# Nanobody swaps against an ArsR family regulator

The target is an ArsR family transcriptional regulator from Candidatus Bathyarchaeota.

Target sequence: MESEHEPGQLEELFGSRSATARILDFMSVFRDYDYNKQDIAENSDVSPRHTATAINKLEKLEIIKKTRTVGVSQMYKFNSENPAAMLLAKFVHELATQECTKLANQEPTNQKIQSLHN

Starting nanobody, numbered sequentially along the chain: QVQLVESGGGLVQPGGSLRLSCVASGFTIFGYLLNWFRQAPGKEREFVAGVYTYYHVTYYADSVKGRFTVSRDDAKNTVYLQMNSLKPEDTGVYYCKRQRRSSGDVLWGQGTQVTVSS

All structures and binding changes here are computed predictions, not measurements.

## G26E/Y52N/Y59F/V106D

This mutant is predicted to bind worse. In CDR2, Asn52 and Phe59 still touch target Cys100, but position 59 loses target Ala104. The pose shifts, and binder Tyr55 loses its hydrogen bond to target Asp25. Glu26 finds no steady partner, while Asp106 in CDR3 sits near target Glu107, where repulsion may contribute.

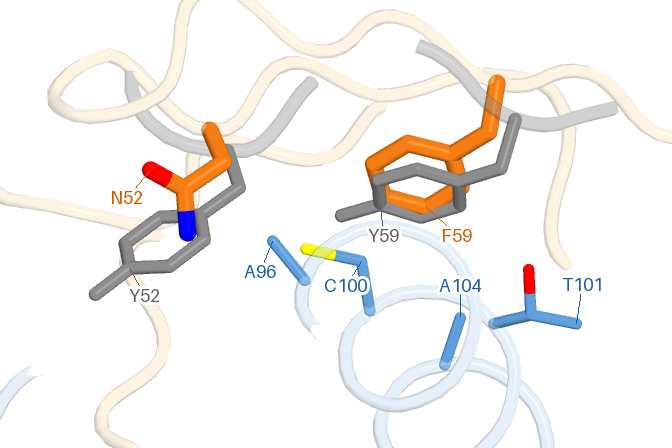
Y59F and Y52N with target Ala96, Cys100, Thr101 and Ala104; old side chains are gray, new ones orange and target residues blue. Dashes in these pictures mark polar contacts in a single prediction; only those that persist from model to model count as bonds in the text.

## Y52E/Q99R

The modelled interface improves. Binder Glu52 keeps the contact with target Cys100 in a shifted pose. In CDR3, Gln99 only grazed target Leu103, whereas Arg99 lies against it and forms a salt bridge with target Glu107. That pairing is a plausible cause, though neither swap is tested alone. Both enter the parent sequence.

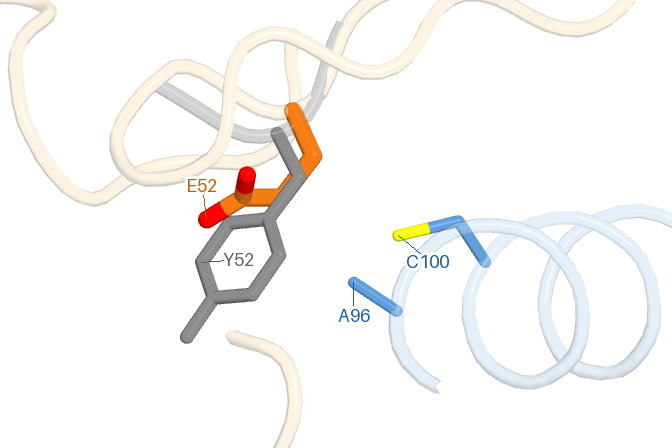
Y52E with target Ala96 and Cys100.

## Y55F/S102Y

Predicted binding is weaker. Binder Tyr55 hydrogen-bonds to target Asp25 and the Gln9 backbone while nestling against Val29, Val92 and Ala96. Lacking the hydroxyl, Phe55 retains only Val29. Binder Tyr102 adds contacts, including a hydrogen bond to target Glu99, but these apparently cannot compensate.

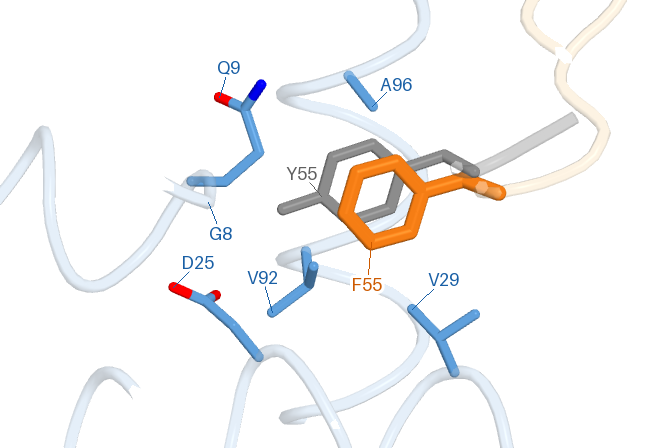
Y55F with target Gln9, Asp25, Val29, Val92 and Ala96.

## V57Y

The predicted effect is negative. Tyr57 in CDR2 keeps valine's contacts with target His93, Ala96 and Thr97 but loses Cys100. The binder moves, and its Tyr55 lets go of the target Gln9 backbone, suggesting that the ring is too bulky against this helix.

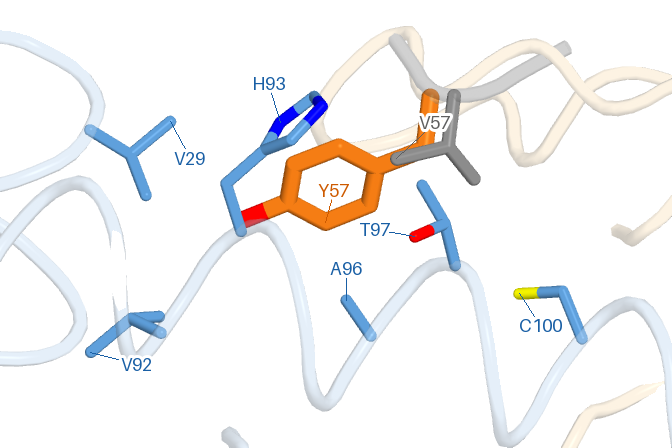
V57Y with target His93, Ala96, Thr97 and Cys100.

## L33W

Predicted affinity rises. Leu33 in CDR1 touched only target Cys100; tryptophan also reaches Glu99 and Leu103, probably covering the helix more fully. Binder His56 gains a backbone hydrogen bond to target His93, although a few other contacts lapse. Trp33 is carried forward.

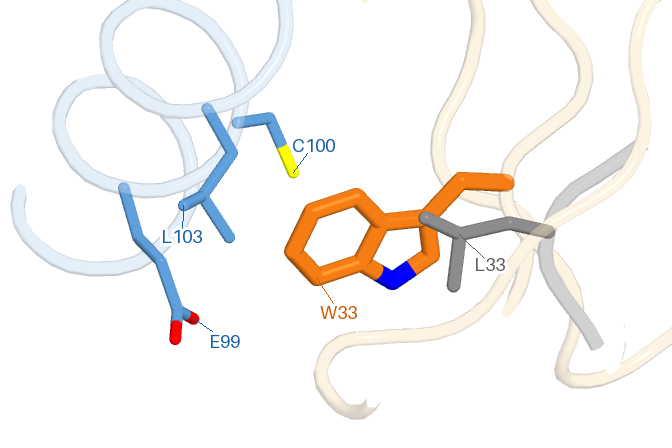
L33W with target Glu99, Cys100 and Leu103.

## N35I

The modelled interface deteriorates. Asn35 in CDR1 only brushes target Ala104 and Glu107, and isoleucine makes no lasting contact. The pose shifts and binder Arg101 stops leaning on target Glu12, but the local contacts do not explain why.

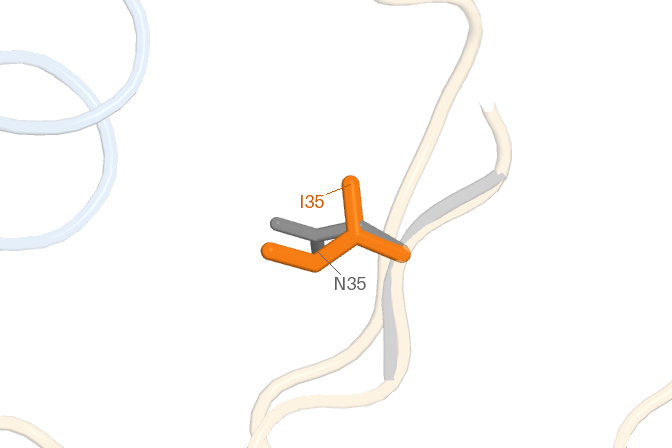
N35I, with the old binder laid onto the new pose and no target residue close enough to draw.

## Y55S/V57Y/R99K/R100K

Predicted affinity falls sharply. The mutant cannot be placed reliably, so its contacts are unknown. Serine is probably too short to replace binder Tyr55, and Tyr57 was already unfavorable alone. The effect of the CDR3 lysines cannot be separated from these swaps.

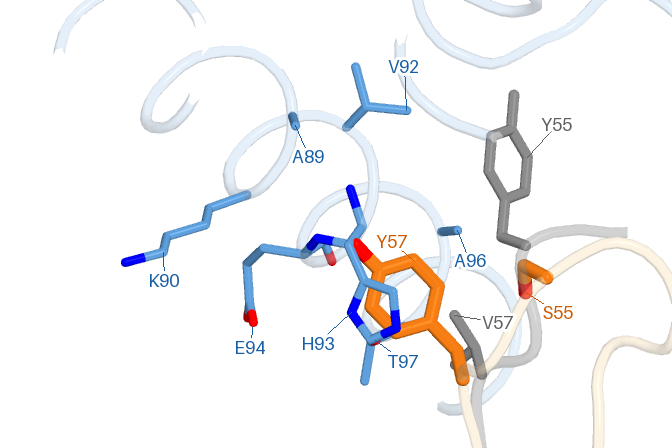
Y55S and V57Y laid onto the earlier design's pose, with target Val92, His93, Ala96 and Thr97.

## G31N/W33L/Y59L/S102L

This combination is predicted to bind better. Binder Leu102 keeps serine's backbone hydrogen bond to target Glu6 and adds packing against Glu6, Pro7 and Glu12. Neighboring Ser103 gains a backbone hydrogen bond to the same Glu6, so a closer fit to this target loop may help.

Binder Leu59 and Leu33 both hold target Cys100, giving up Thr101 and Glu99 respectively, and Asn31 has no steady contact. Binder Arg99 loses its salt bridge. All four swaps join the parent sequence, so Trp33 goes, without any evidence that its removal itself helps.

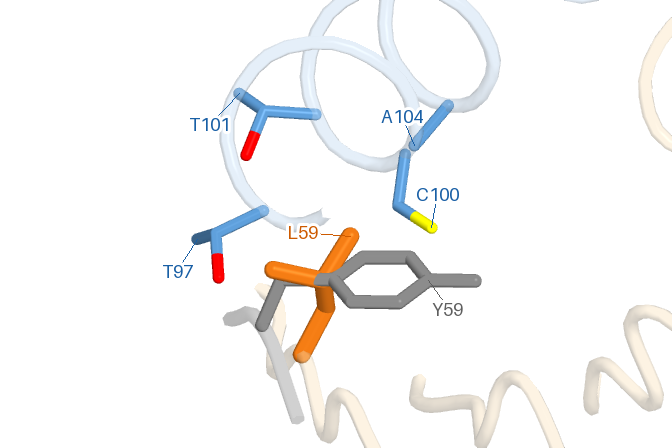
Y59L with target Thr97, Cys100, Thr101 and Ala104.

## E52D/Y54T/Y55N/S103L

Predicted binding is far weaker, and no dependable pose emerges. CDR2 loses the ring of Tyr54, which covered target Val29 and Phe30, along with that of Tyr55. Leucine also lacks the hydroxyl that binder Ser103 offered target Glu6. Losing the aromatic packing is a likely cause, though no swap is isolated.

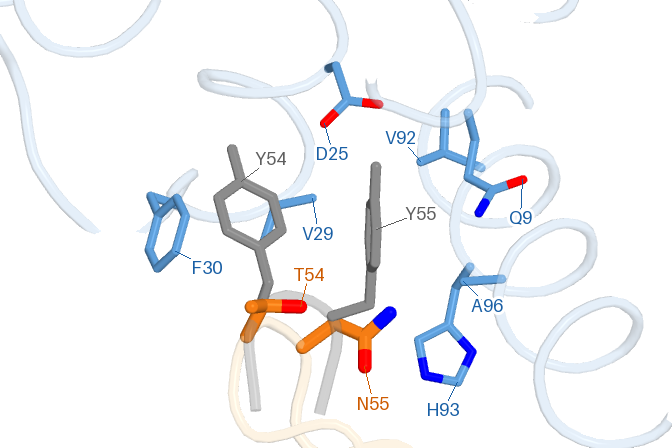
Y55N and Y54T laid onto the earlier design's pose, with target Gln9, Asp25, Val29 and Phe30.

## F30Y/Y55H/R99I/L102F

The predicted effect is strongly negative, and the binder's position becomes uncertain. Its Phe30 had rested on the target's own Phe30, and its Leu102 on the target's Glu6 loop. Histidine at binder position 55 is aromatic but probably lacks the reach for tyrosine's hydrogen bonds. The other swaps may share the blame.

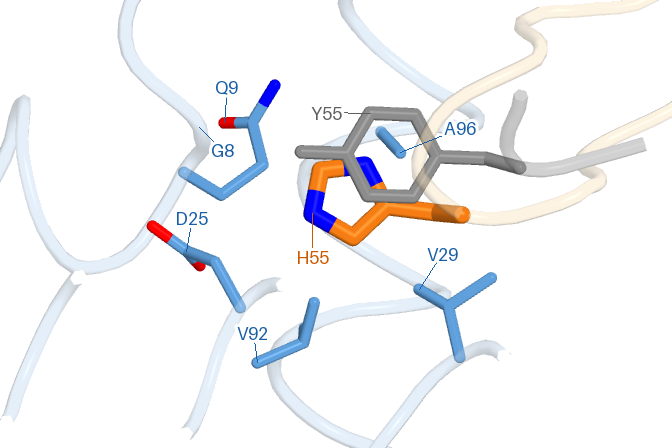
Y55H with target Gln9, Asp25, Val29, Val92 and Ala96.

## L59Y

Restoring this tyrosine is predicted to weaken binding. Binder Tyr59 adds target Ala104 to the Cys100 contact, but the pose shifts and binder Ser103 loses its side-chain hydrogen bond to target Glu6. The smaller leucine seems to seat the whole binder better, despite touching less.

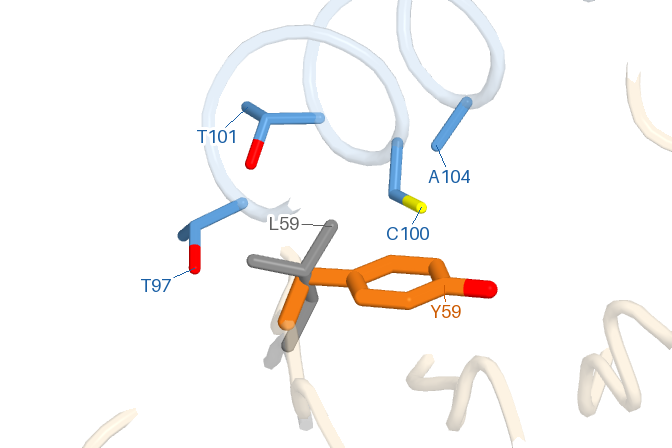
L59Y with target Thr97, Cys100, Thr101 and Ala104.

## K97R/R100Y/R101V/S103K

With these CDR3 swaps, the modelled interface deteriorates greatly. Arg97 preserves the salt bridge to target Glu107, and Tyr100 still meets target Glu6. Val101, however, forfeits arginine's salt bridges to target Glu12 and Glu99 and its hydrogen bond to the Pro7 backbone. Binder Lys103 drops serine's bonds to Glu6. These polar losses probably dominate.

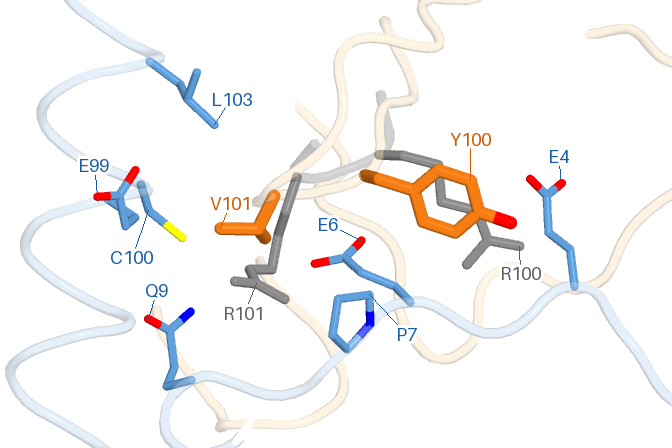
R101V and R100Y with target Glu4, Glu6, Pro7 and Glu99.

## E52Q/R101K

Predicted affinity falls. Binder Gln52 still touches target Cys100, and Lys101 keeps the salt bridges to target Glu12 and Glu99. The binder nevertheless shifts, gaining contacts with target Glu2 while its Phe30 leaves target Phe30 and its hold on target Glu6 loosens. Arginine's shape may matter alongside its charge, or Glu52 may be the important loss.

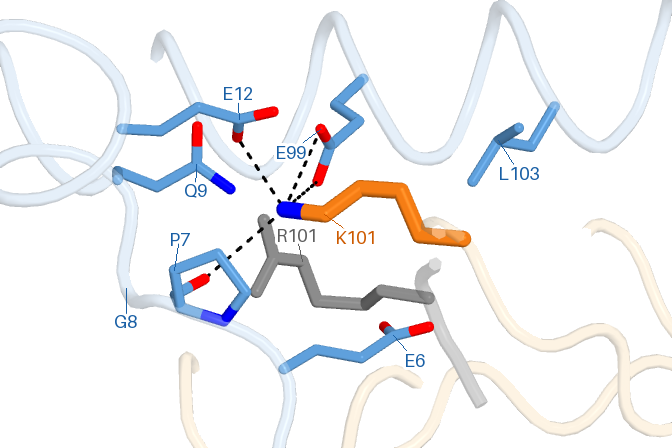
R101K with target Glu6, Pro7, Glu12 and Glu99.

## E52M/R101F

The mutant is predicted to bind much worse. Binder Met52 maintains the target Cys100 contact. Phe101 settles against target Gln9, Ala96, Glu99 and Cys100 but cannot form salt bridges, and in the altered pose binder Tyr55 loses its hydrogen bonds. Nonpolar packing appears a poor substitute for charge pairing here.

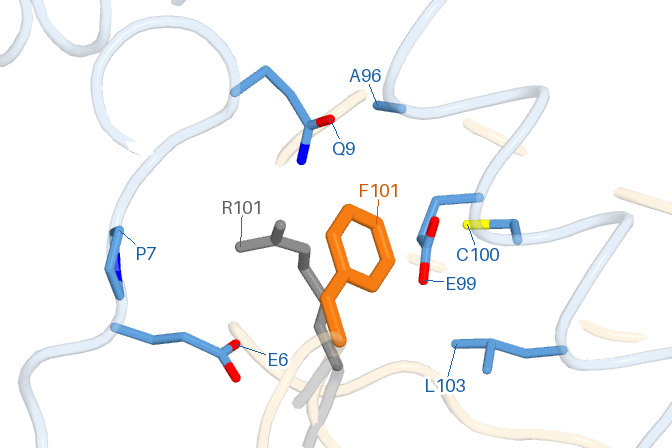
R101F with target Gln9, Ala96, Glu99 and Cys100.

## R100D

Predicted binding weakens markedly. Binder Arg100 lay against target Glu6, and aspartate puts a like charge beside it. The pose changes and binder Ser103 loses its hydrogen bonds to Glu6, although Arg101 gains a salt bridge there. Repulsion is the likely explanation.

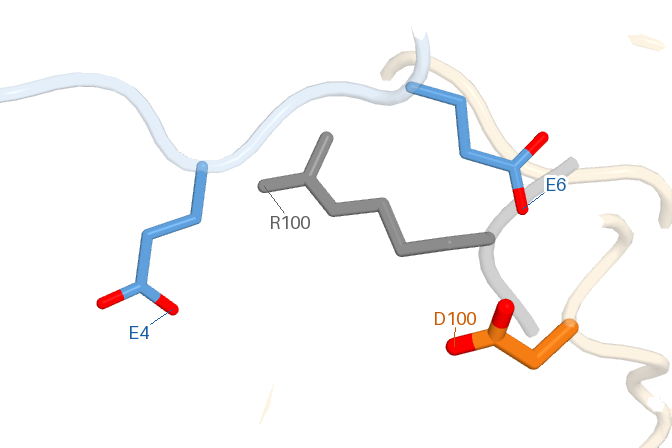
R100D with target Glu4 and Glu6.

## Y55D

Predicted affinity drops steeply, and no credible pose remains. This lone swap removes binder Tyr55's ring and hydroxyl and would bring a negative charge toward target Asp25 and the nonpolar Val29, Val92 and Ala96. It supports the inference that losing Tyr55 hurt the earlier combinations.

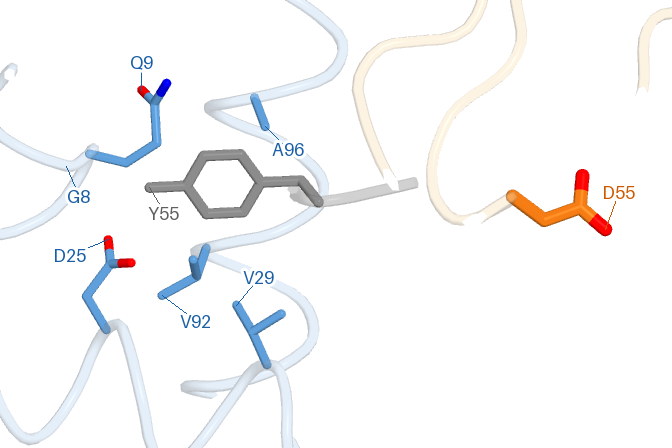
Y55D laid onto the earlier design's pose, with target Gln9, Asp25, Val29, Val92 and Ala96.

## What the target wants

The best design carries G31N/Y52E/Y59L/Q99R/S102L. It is predicted to bind far better than the start, with a confidently modelled interface.

Final sequence: QVQLVESGGGLVQPGGSLRLSCVASGFTIFNYLLNWFRQAPGKEREFVAGVETYYHVTLYADSVKGRFTVSRDDAKNTVYLQMNSLKPEDTGVYYCKRRRRLSGDVLWGQGTQVTVSS

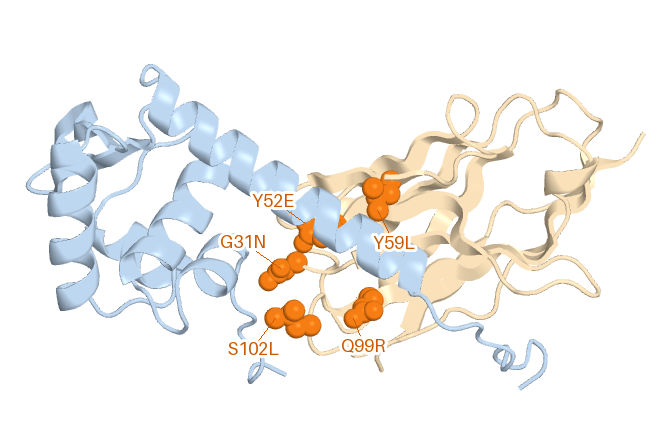
The final complex, with the target pale blue, the binder pale orange and side chains that differ from the start as orange spheres.

The predictions favor Tyr55 in the binder, its ring against target Val29, Val92 and Ala96 and its hydroxyl near Gln9 and Asp25. Every mutant replacing it fares worse. Binder Phe30 and Tyr54 supply neighboring aromatic packing.

Along the target helix bearing Cys100, they favor compact, nonpolar Val57 and Leu59 over tyrosines. Binder position 33 accepts leucine or tryptophan, with tryptophan ahead in the only direct comparison. Glu52 stays, though its own contribution is unresolved.

In CDR3, they favor positive charge facing the target's glutamates: Arg101 toward Glu12 and Glu99, Arg100 beside Glu6, and Lys97 toward Glu107. Binder Leu102 and Ser103 hold the Glu6 loop through packing and hydrogen bonds.

The modelled results argue against acidic residues near the target's acidic side chains, nonpolar replacements for binder Arg101 or Asn35, and added bulk that gains a local contact while displacing the rest of the binder.